# Redesigning a minibinder against an Enterococcus DUF2188 protein

The starting design was a helical minibinder of 90 residues, modelled against a DUF2188 domain-containing protein from Enterococcus.

Target sequence: MPWNMNDFPPAMKNLEDLTRKKAIEIGNALLSEGYPDDRAIPIAISQAKEWYDDADEEEKKAFSHEKNPQKNDSHEQHPHTKKLLNANVLIKYEEDHWIVQSEGAEKASNHFDTKQEAIEKGKEVAQNKESTLIIYKQDGKKEREIKY

Starting binder sequence: SSKRVNILVANMSKKGRKKFEEKFEELSKLSLDELSKVVGGVVKFLKKKGFKSELLKMLDDEVKVGFSPKEKPEVIAILLLALREFEKSQ

Structure prediction before any mutation:
């Protein structure tokens, strides 16, 4: 559910009004992209405080007159991130242990004793990358994929 | 992630966005190997300072799982956002 100035997380209660408005804008954008509340809230607060500290008086005045944020507001993409292709995350067996490695990377510097440990870590990495976890069997054949 | 990066950059002040884009262009000139070393060094430094952040965790994961050439812009963006977050925490 989108937040607004009359219905916002308790964690934003003590923010100054303009900082809270910015936190709601950022938080709603994160929610619209699928972030859970407990991750979106601290990110939004931190970034709103940073914005308030950095913004000049003209920016603050302009923002104070903007309509309150809506859940599905469009966001201009950063030019260099618009074409990002997040690498898939591979779970592979090598030399008596399991590794988690980005597809296309030359090396990985981790190892796990069990497949389940590697899968749990790989899920976390793939979720953060918003990519696919590809799980291989010990013999090297693909077992399954999980899209995030 | 690209979604988080886009949202955070779009919501920066003009000053913050200009500085971010300048540093992004500068780091984009690094080779993949050079960037990997820079990211690794920054992760070690921030961990030594006790910095806790989801962005730092994402960078640490990139160092450990490796990153491909196509991930270079995303890794640069995450690095810069983590450094901004650290500076504000000081």
């Amino acid at each position: 559910m989108p937040w607004n100035m009359n219905d916002f997380p308790p964690a934003m209660k003590n923010l100054e009004d303009l900082t809270r408005k910015k936190a709601i804008e950022i938080g709603n954008a994160l929610l619209s992209e699928g972030y859970p509340d407990d991750r979106a809230i601290p990110i939004a607060i931190s970034q709103a405080k940073e914005w308030y500290d950095d913004a000049d008086e003209e920016e603050k005045k302009a923002f104070s007159h903007e309509k309150n944020p809506q859940k599905n507001d469009s966001h201009e993409q950063h030019p260099h991130t618009k074409k990002l292709l997040n690498a898939n995350v591979l779970i592979k067996y090598e030399e008596d242990h399991w590794i988690v490695q980005s597809e296309g990377a030359e090396k990985a510097s981790n190892h796990f004793d069990t497949k389940q440990e590697a899968i749990e870590k790989g899920k976390e990495v793939a979720q953060n990358k918003e990519s696919t976890l590809i799980i291989y069997k010990q013999d090297g054949k693909k077992e399954r994929e999980i899209k995030y | 992630s690209s979604k988080r990066v886009n949202i955070l950059v779009a919501n920066m002040s003009k000053k913050g966005r200009k500085k971010f884009e300048e540093k992004f262009e500068e780091l984009s000139k690094l080779s993949l190997d050079e960037l990997s070393k820079v990211v690794g060094g920054v992760v070690k430094f921030l961990k030594k300072k006790g910095f806790k952040s989801e962005l730092l965790k994402m960078l640490d994961d990139e160092v450990k799982v490796g990153f491909s050439p196509k991930e270079k812009p995303e890794v640069i963006a995450i690095l810069l956002l983590a450094l901004r977050e650290f500076e504000k925490s000081q």

Helix 1 of the binder laid I7, L8 and N11 against a helical surface of the target that included I26, A29, L30 and I43. Helix 4 formed salt bridges with target R39, K121, E124 and K129, and its end made backbone hydrogen bonds with the strand residues S102 and S109. From helix 5, R84 and K88 reached the target's acidic E50 and D54.

All structures were models, and computation rather than experiment decided whether a substitution strengthened, weakened or maintained binding. Each round was compared with the baseline, the best design up to that point.

## Round 1: S1→N

The binder's first residue, S1, lay in a loop and hydrogen-bonded to target E130. With asparagine there, predicted affinity decreased sharply, and the starting design was kept. The variant could not be placed reliably on the target, so its contacts offered no explanation for so large an effect.

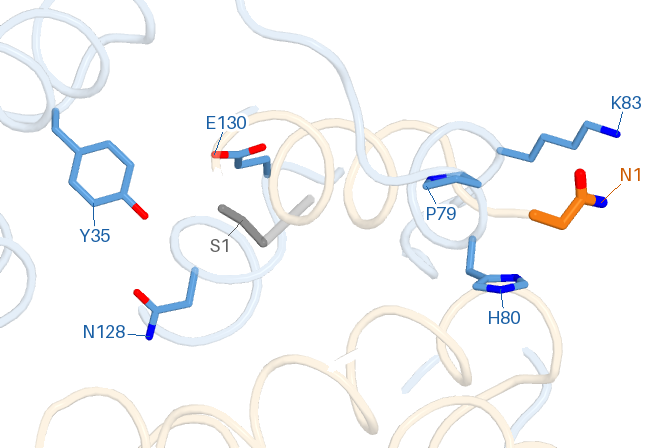
S1→N laid onto the earlier design's pose near target H80, N128 and E130, with the old side chain gray, the new one orange and target residues blue. Only one of the repeated predictions is pictured each time, with dashes for its possible hydrogen bonds; some don't hold up in repeat predictions, and the text doesn't count them.

## Round 2: K64→E

Near the end of helix 4, binder K64 used its backbone to hydrogen-bond with target S109 and N110. Glutamate was predicted to stabilize the complex, and the variant became the baseline. E64 kept those bonds and added a salt bridge to target K121, while the backbone of binder V63 gained a bond to S109. The charge reversal probably helped because an acid suits the neighborhood of K121 better than another lysine does.

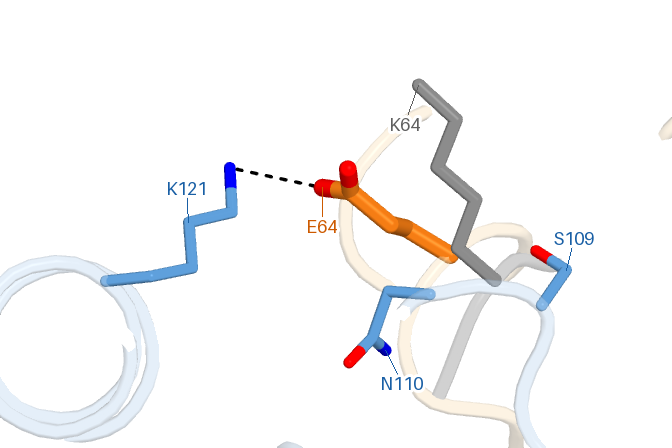
K64→E with target S109, N110 and K121.

## Round 3: E54→D

Binder E54, in helix 4, formed a salt bridge with target R39 and rested against both R39 and I43. Predicted binding was weaker with aspartate, and the baseline stood. D54 preserved the salt bridge but lost the packing, and binder R4 lost its hold on target N128. In this setting, a side chain shorter by one methylene apparently gave up useful contact without adequate compensation.

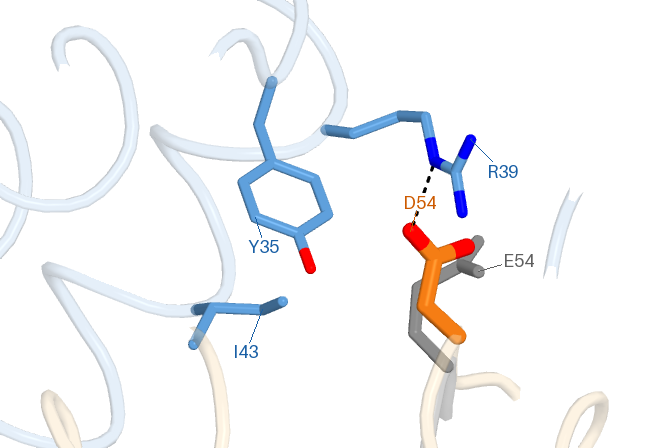
E54→D with target Y35, R39 and I43.

## Round 4: S1→F

In the current baseline, the backbone of binder S1 hydrogen-bonded to target N86. Phenylalanine was predicted to be tolerated, with no clear gain, and was not adopted. The new residue lay against target H80, while hydrogen bonds to target N128 and S102 disappeared elsewhere, so gains and losses may have cancelled. Size alone therefore seemed an unlikely explanation for the asparagine result, although the baseline had since changed.

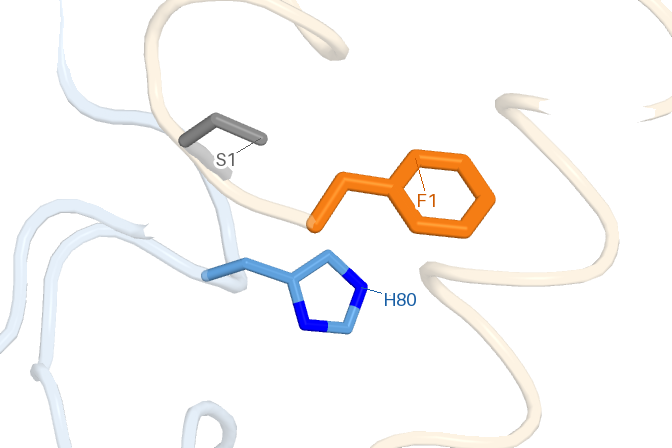
S1→F beside target H80, with the old binder laid onto the new pose.

## Round 5: M12→G

Binder M12, in the loop after helix 1, only grazed target W51. Glycine was predicted to be severely damaging and was discarded. No dependable model of the complex emerged. Such a faint contact hardly accounted for the loss, but glycine allows much more backbone freedom and may have loosened the connection between the first two helices.

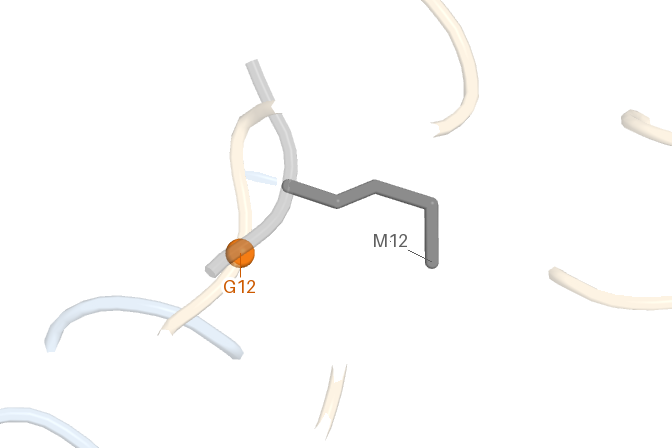
M12→G, with no target residue close enough to be drawn.

## Round 6: L55→Q

In helix 4, binder L55 made marginal contact with target Q47. The glutamine variant was predicted to bind more weakly, so leucine stayed. Q55 had no persistent partner on the target, and the contacts of binder E54 with I43 and binder R4 with N128 were lost. Leucine may have helped position its helix through nonpolar packing that an amide could not reproduce.

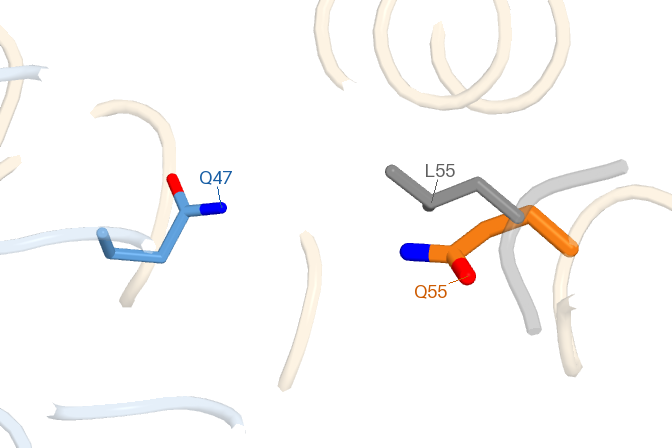
L55→Q with target Q47.

## Round 7: K3→S

Binder K3, early in helix 1, lay against target E33 and formed a salt bridge with it. Serine left predicted affinity essentially unchanged, and the baseline kept its lysine. S3 still touched E33, now through a hydrogen bond, which suggested that a neutral polar partner could serve this glutamate about as well as a charged one.

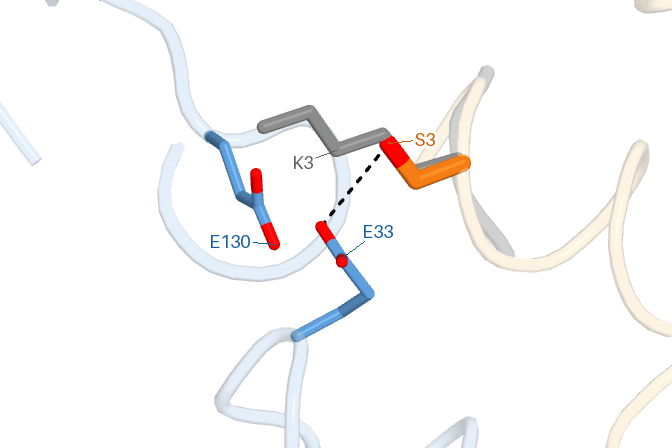
K3→S with target E33 and E130.

## Round 8: N11→F

Farther along helix 1, binder N11 hydrogen-bonded to target K22 and sat against I26. Phenylalanine was predicted to destabilize the complex greatly and was rejected. The variant's position on the target was uncertain. An aromatic ring cannot replace the amide's hydrogen bonding, and its bulk may also have crowded the target helix.

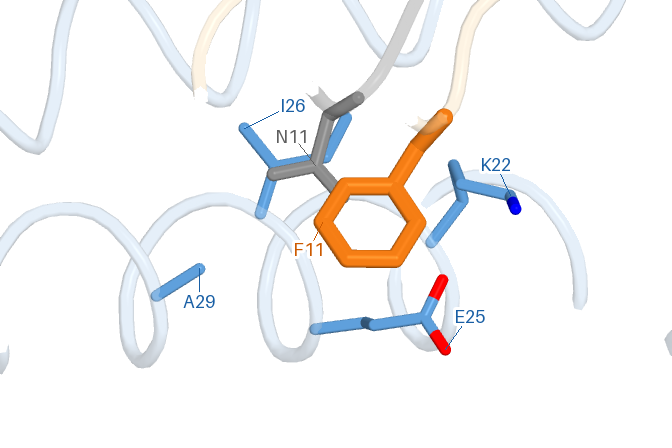
N11→F with target K22, E25, I26 and A29.

## Round 9: A10→L

The adjacent binder residue, A10, made only light contact with target H78. Predicted binding was far weaker with leucine, and alanine was retained. Again, no trustworthy bound arrangement was found. Since both residues suit helices, a shortage of room for the larger side chain was a more plausible cause than a loss of helical structure.

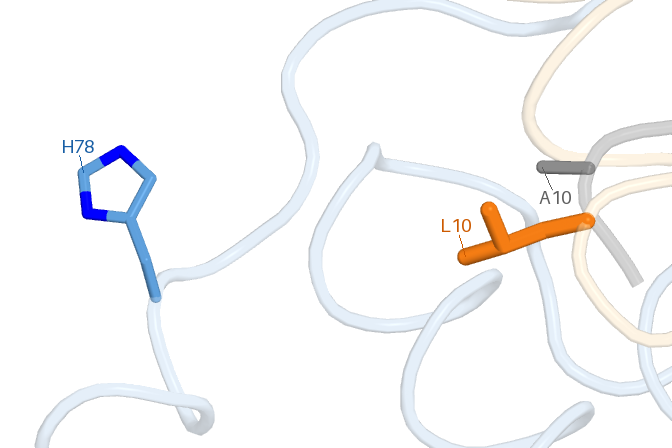
A10→L with target H78.

## Round 10: K88→Q

Near the end of helix 5, binder K88 leaned on target E50 and formed a salt bridge with target D54. Predicted affinity decreased with glutamine, which was not carried forward. Q88 exchanged those contacts for a hydrogen bond to target D53. A neutral amide was probably a poorer match than a positive charge for this cluster of acids, though contacts also shifted elsewhere.

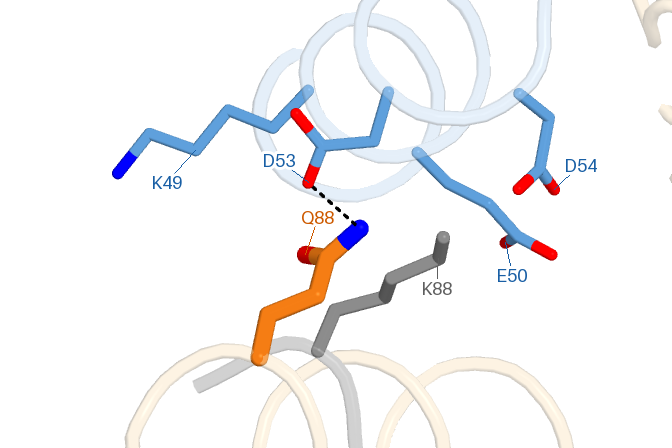
K88→Q with target K49, E50, D53 and D54.

## Round 11: K70→T

At the other end of helix 5, binder K70 rested against L85 and A87 in a target loop. Threonine was predicted to be damaging, leaving the baseline as it was. T70 reached only L85, and binder E71 lost a hydrogen bond to target S102. The lysine had formed no salt bridge with the target, so its value may have lain in the reach of its hydrocarbon chain.

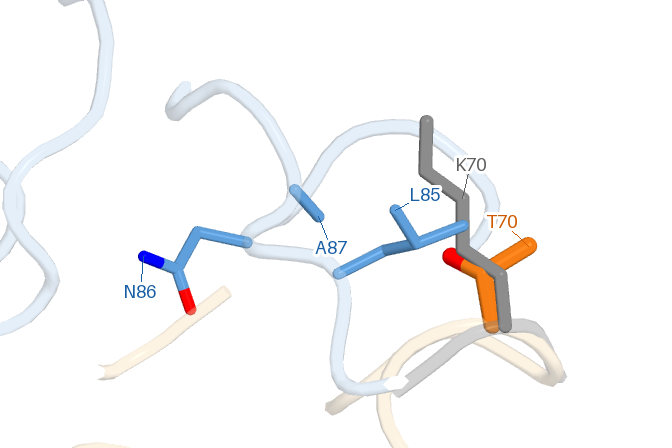
K70→T with target L85, N86 and A87.

## Round 12: R4→D

Binder R4, in helix 1, touched target Y35 and N128 and hydrogen-bonded to the backbone of N128. The aspartate variant was predicted to bind far more weakly and was set aside. Its placement was too uncertain to assign contacts. A short acid presumably could not span the same surface, and its charge may have been unsuitable there.

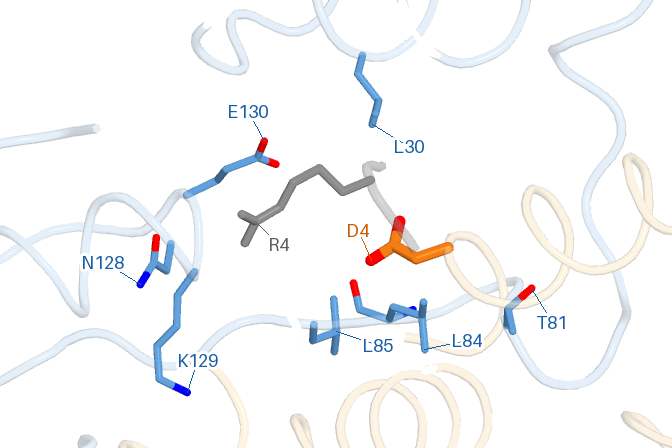
R4→D laid onto the earlier design's pose, near target L30, N128, K129 and E130.

## Round 13: R4→M

The same arginine, with its contacts to target Y35 and N128, was next replaced by methionine. Predicted affinity increased, and R4→M joined K64→E in the baseline. M4 left N128 and nestled among target L30, Y35 and I43, with its backbone hydrogen-bonded to Y35. Binder L8 also gained contact with target Q47. A flexible, uncharged side chain probably suited this largely hydrophobic patch, since burying it does not require stripping water from a charge.

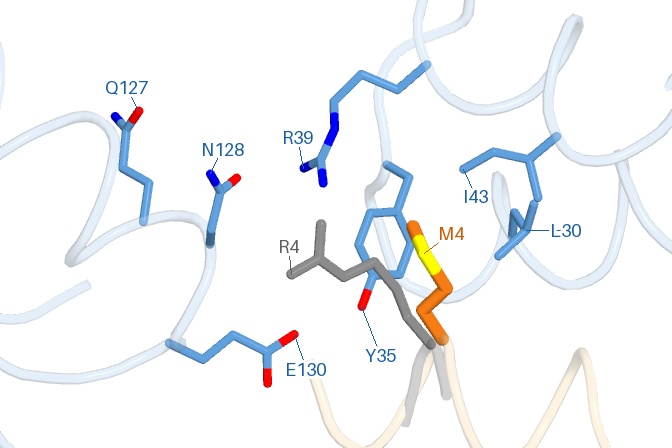
R4→M with target L30, Y35, R39, I43 and N128.

## Round 14: L8→S

One helical turn beyond M4, binder L8 lay against target I43 and Q47. Serine was predicted to destabilize the complex and was dropped. S8 scarcely reached either residue, and new contacts elsewhere with target H78 and H80 did not make up the difference. The small hydroxyl side chain likely covered I43 less effectively than leucine had.

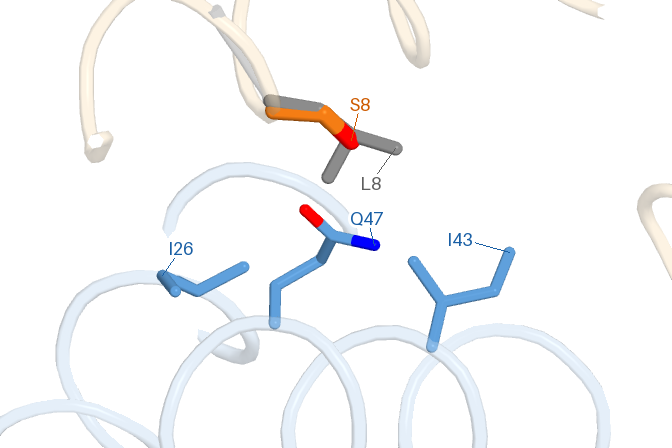
L8→S with target I26, I43 and Q47.

## Round 15: M4→E

Binder M4 occupied the patch formed by target L30, Y35 and I43. With glutamate, predicted binding was much weaker, so methionine remained. E4 still touched L30 and Y35 and even formed a salt bridge with target R39, but it lost I43. The ion pair apparently could not repay the cost of putting a carboxylate against a nonpolar surface, a reading consistent with the aspartate result.

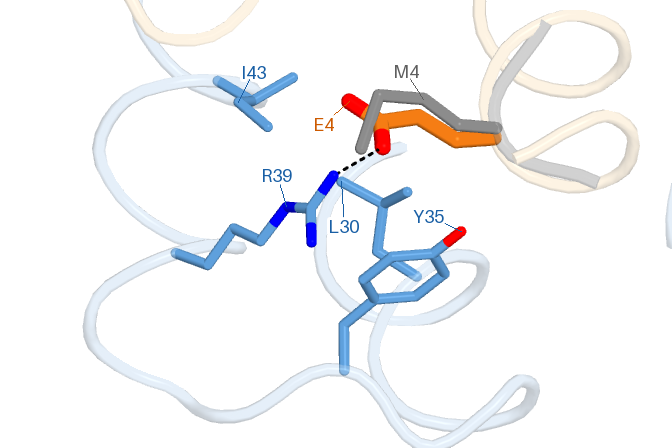
M4→E with target L30, Y35, R39 and I43.

## Round 16: E54→D

The substitution from round 3 was repeated on the baseline containing M4, where binder E54 still contacted target I43 and formed its salt bridge with R39. This time the variant was predicted to bind much more tightly, and it became the baseline.

Binder D54 gave up both partners and settled against target P42. Binder L55 also reached P42, while M12 gained contact with target Q47 and N11 with target K22. The shorter side chain may have let the binder seat itself differently against the target helices. Because the two baselines differed only by R4→M, the predicted effect of aspartate evidently depended on the residue at position 4.

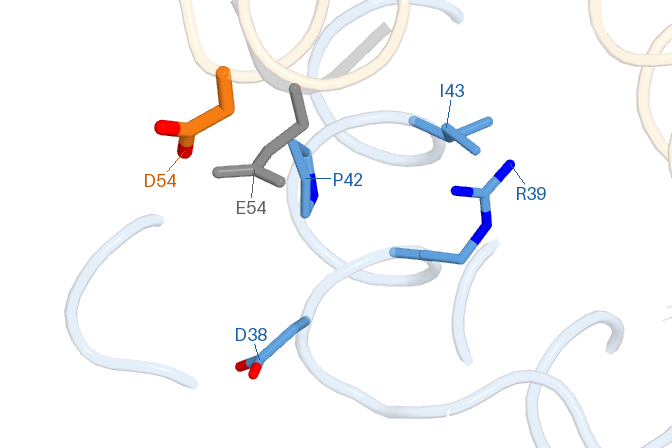
E54→D with target D38, R39, P42 and I43.

## Round 17: E71→D

In helix 5, binder E71 formed a salt bridge with target K129. Predicted affinity stayed about the same with aspartate, and glutamate was kept. D71 merely brushed target A87, S102 and K129, and binder E64 lost its backbone pairing with target S109. The salt bridge therefore seemed to contribute little, perhaps because binder E62 also paired with K129 in the baseline.

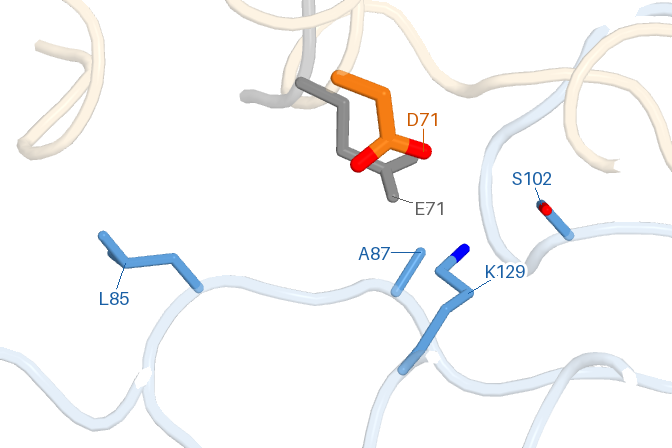
E71→D with target L85, A87, S102 and K129.

## The final design

The best design carried R4→M, E54→D and K64→E. Its predicted binding was far stronger than that of the starting design, and its interface was modelled with confidence.

Final binder sequence: SSKMVNILVANMSKKGRKKFEEKFEELSKLSLDELSKVVGGVVKFLKKKGFKSDLLKMLDDEVEVGFSPKEKPEVIAILLLALREFEKSQ

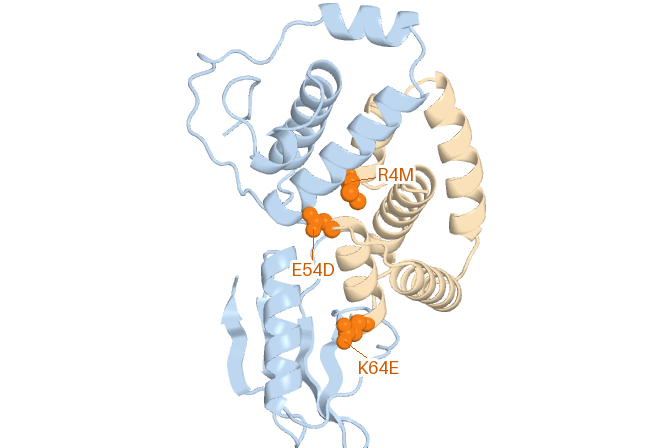
The whole final complex, with the target pale blue, the binder pale orange and the side chains that differ from the start shown as orange spheres.

## What this target wants from a binder

The predictions favored nonpolar coverage of the target surface around L30, Y35, P42 and I43. Methionine was the best residue tried at binder position 4, and leucine was preferred to polar replacements at 8 and 55. Binder I7, M58 and I78 also covered this surface but were never varied. At position 54, aspartate was favored over glutamate only once M4 was present.

Around this patch, the models favored complementary charges: glutamate at binder position 64 facing target K121, and lysine at 88 facing target E50, D53 and D54. The backbone of binder residues 63 to 66 held the target strands through hydrogen bonds, and the long lysine at 70 was preferred to threonine. The salt bridges from positions 3 and 71 appeared dispensable.

The substitutions most strongly disfavored were acids at binder position 4, bulky replacements for A10 and N11, glycine at 12 and, for unclear reasons, asparagine at 1. Even residues with little target contact, such as A10 and M12, were best left in place according to these predictions.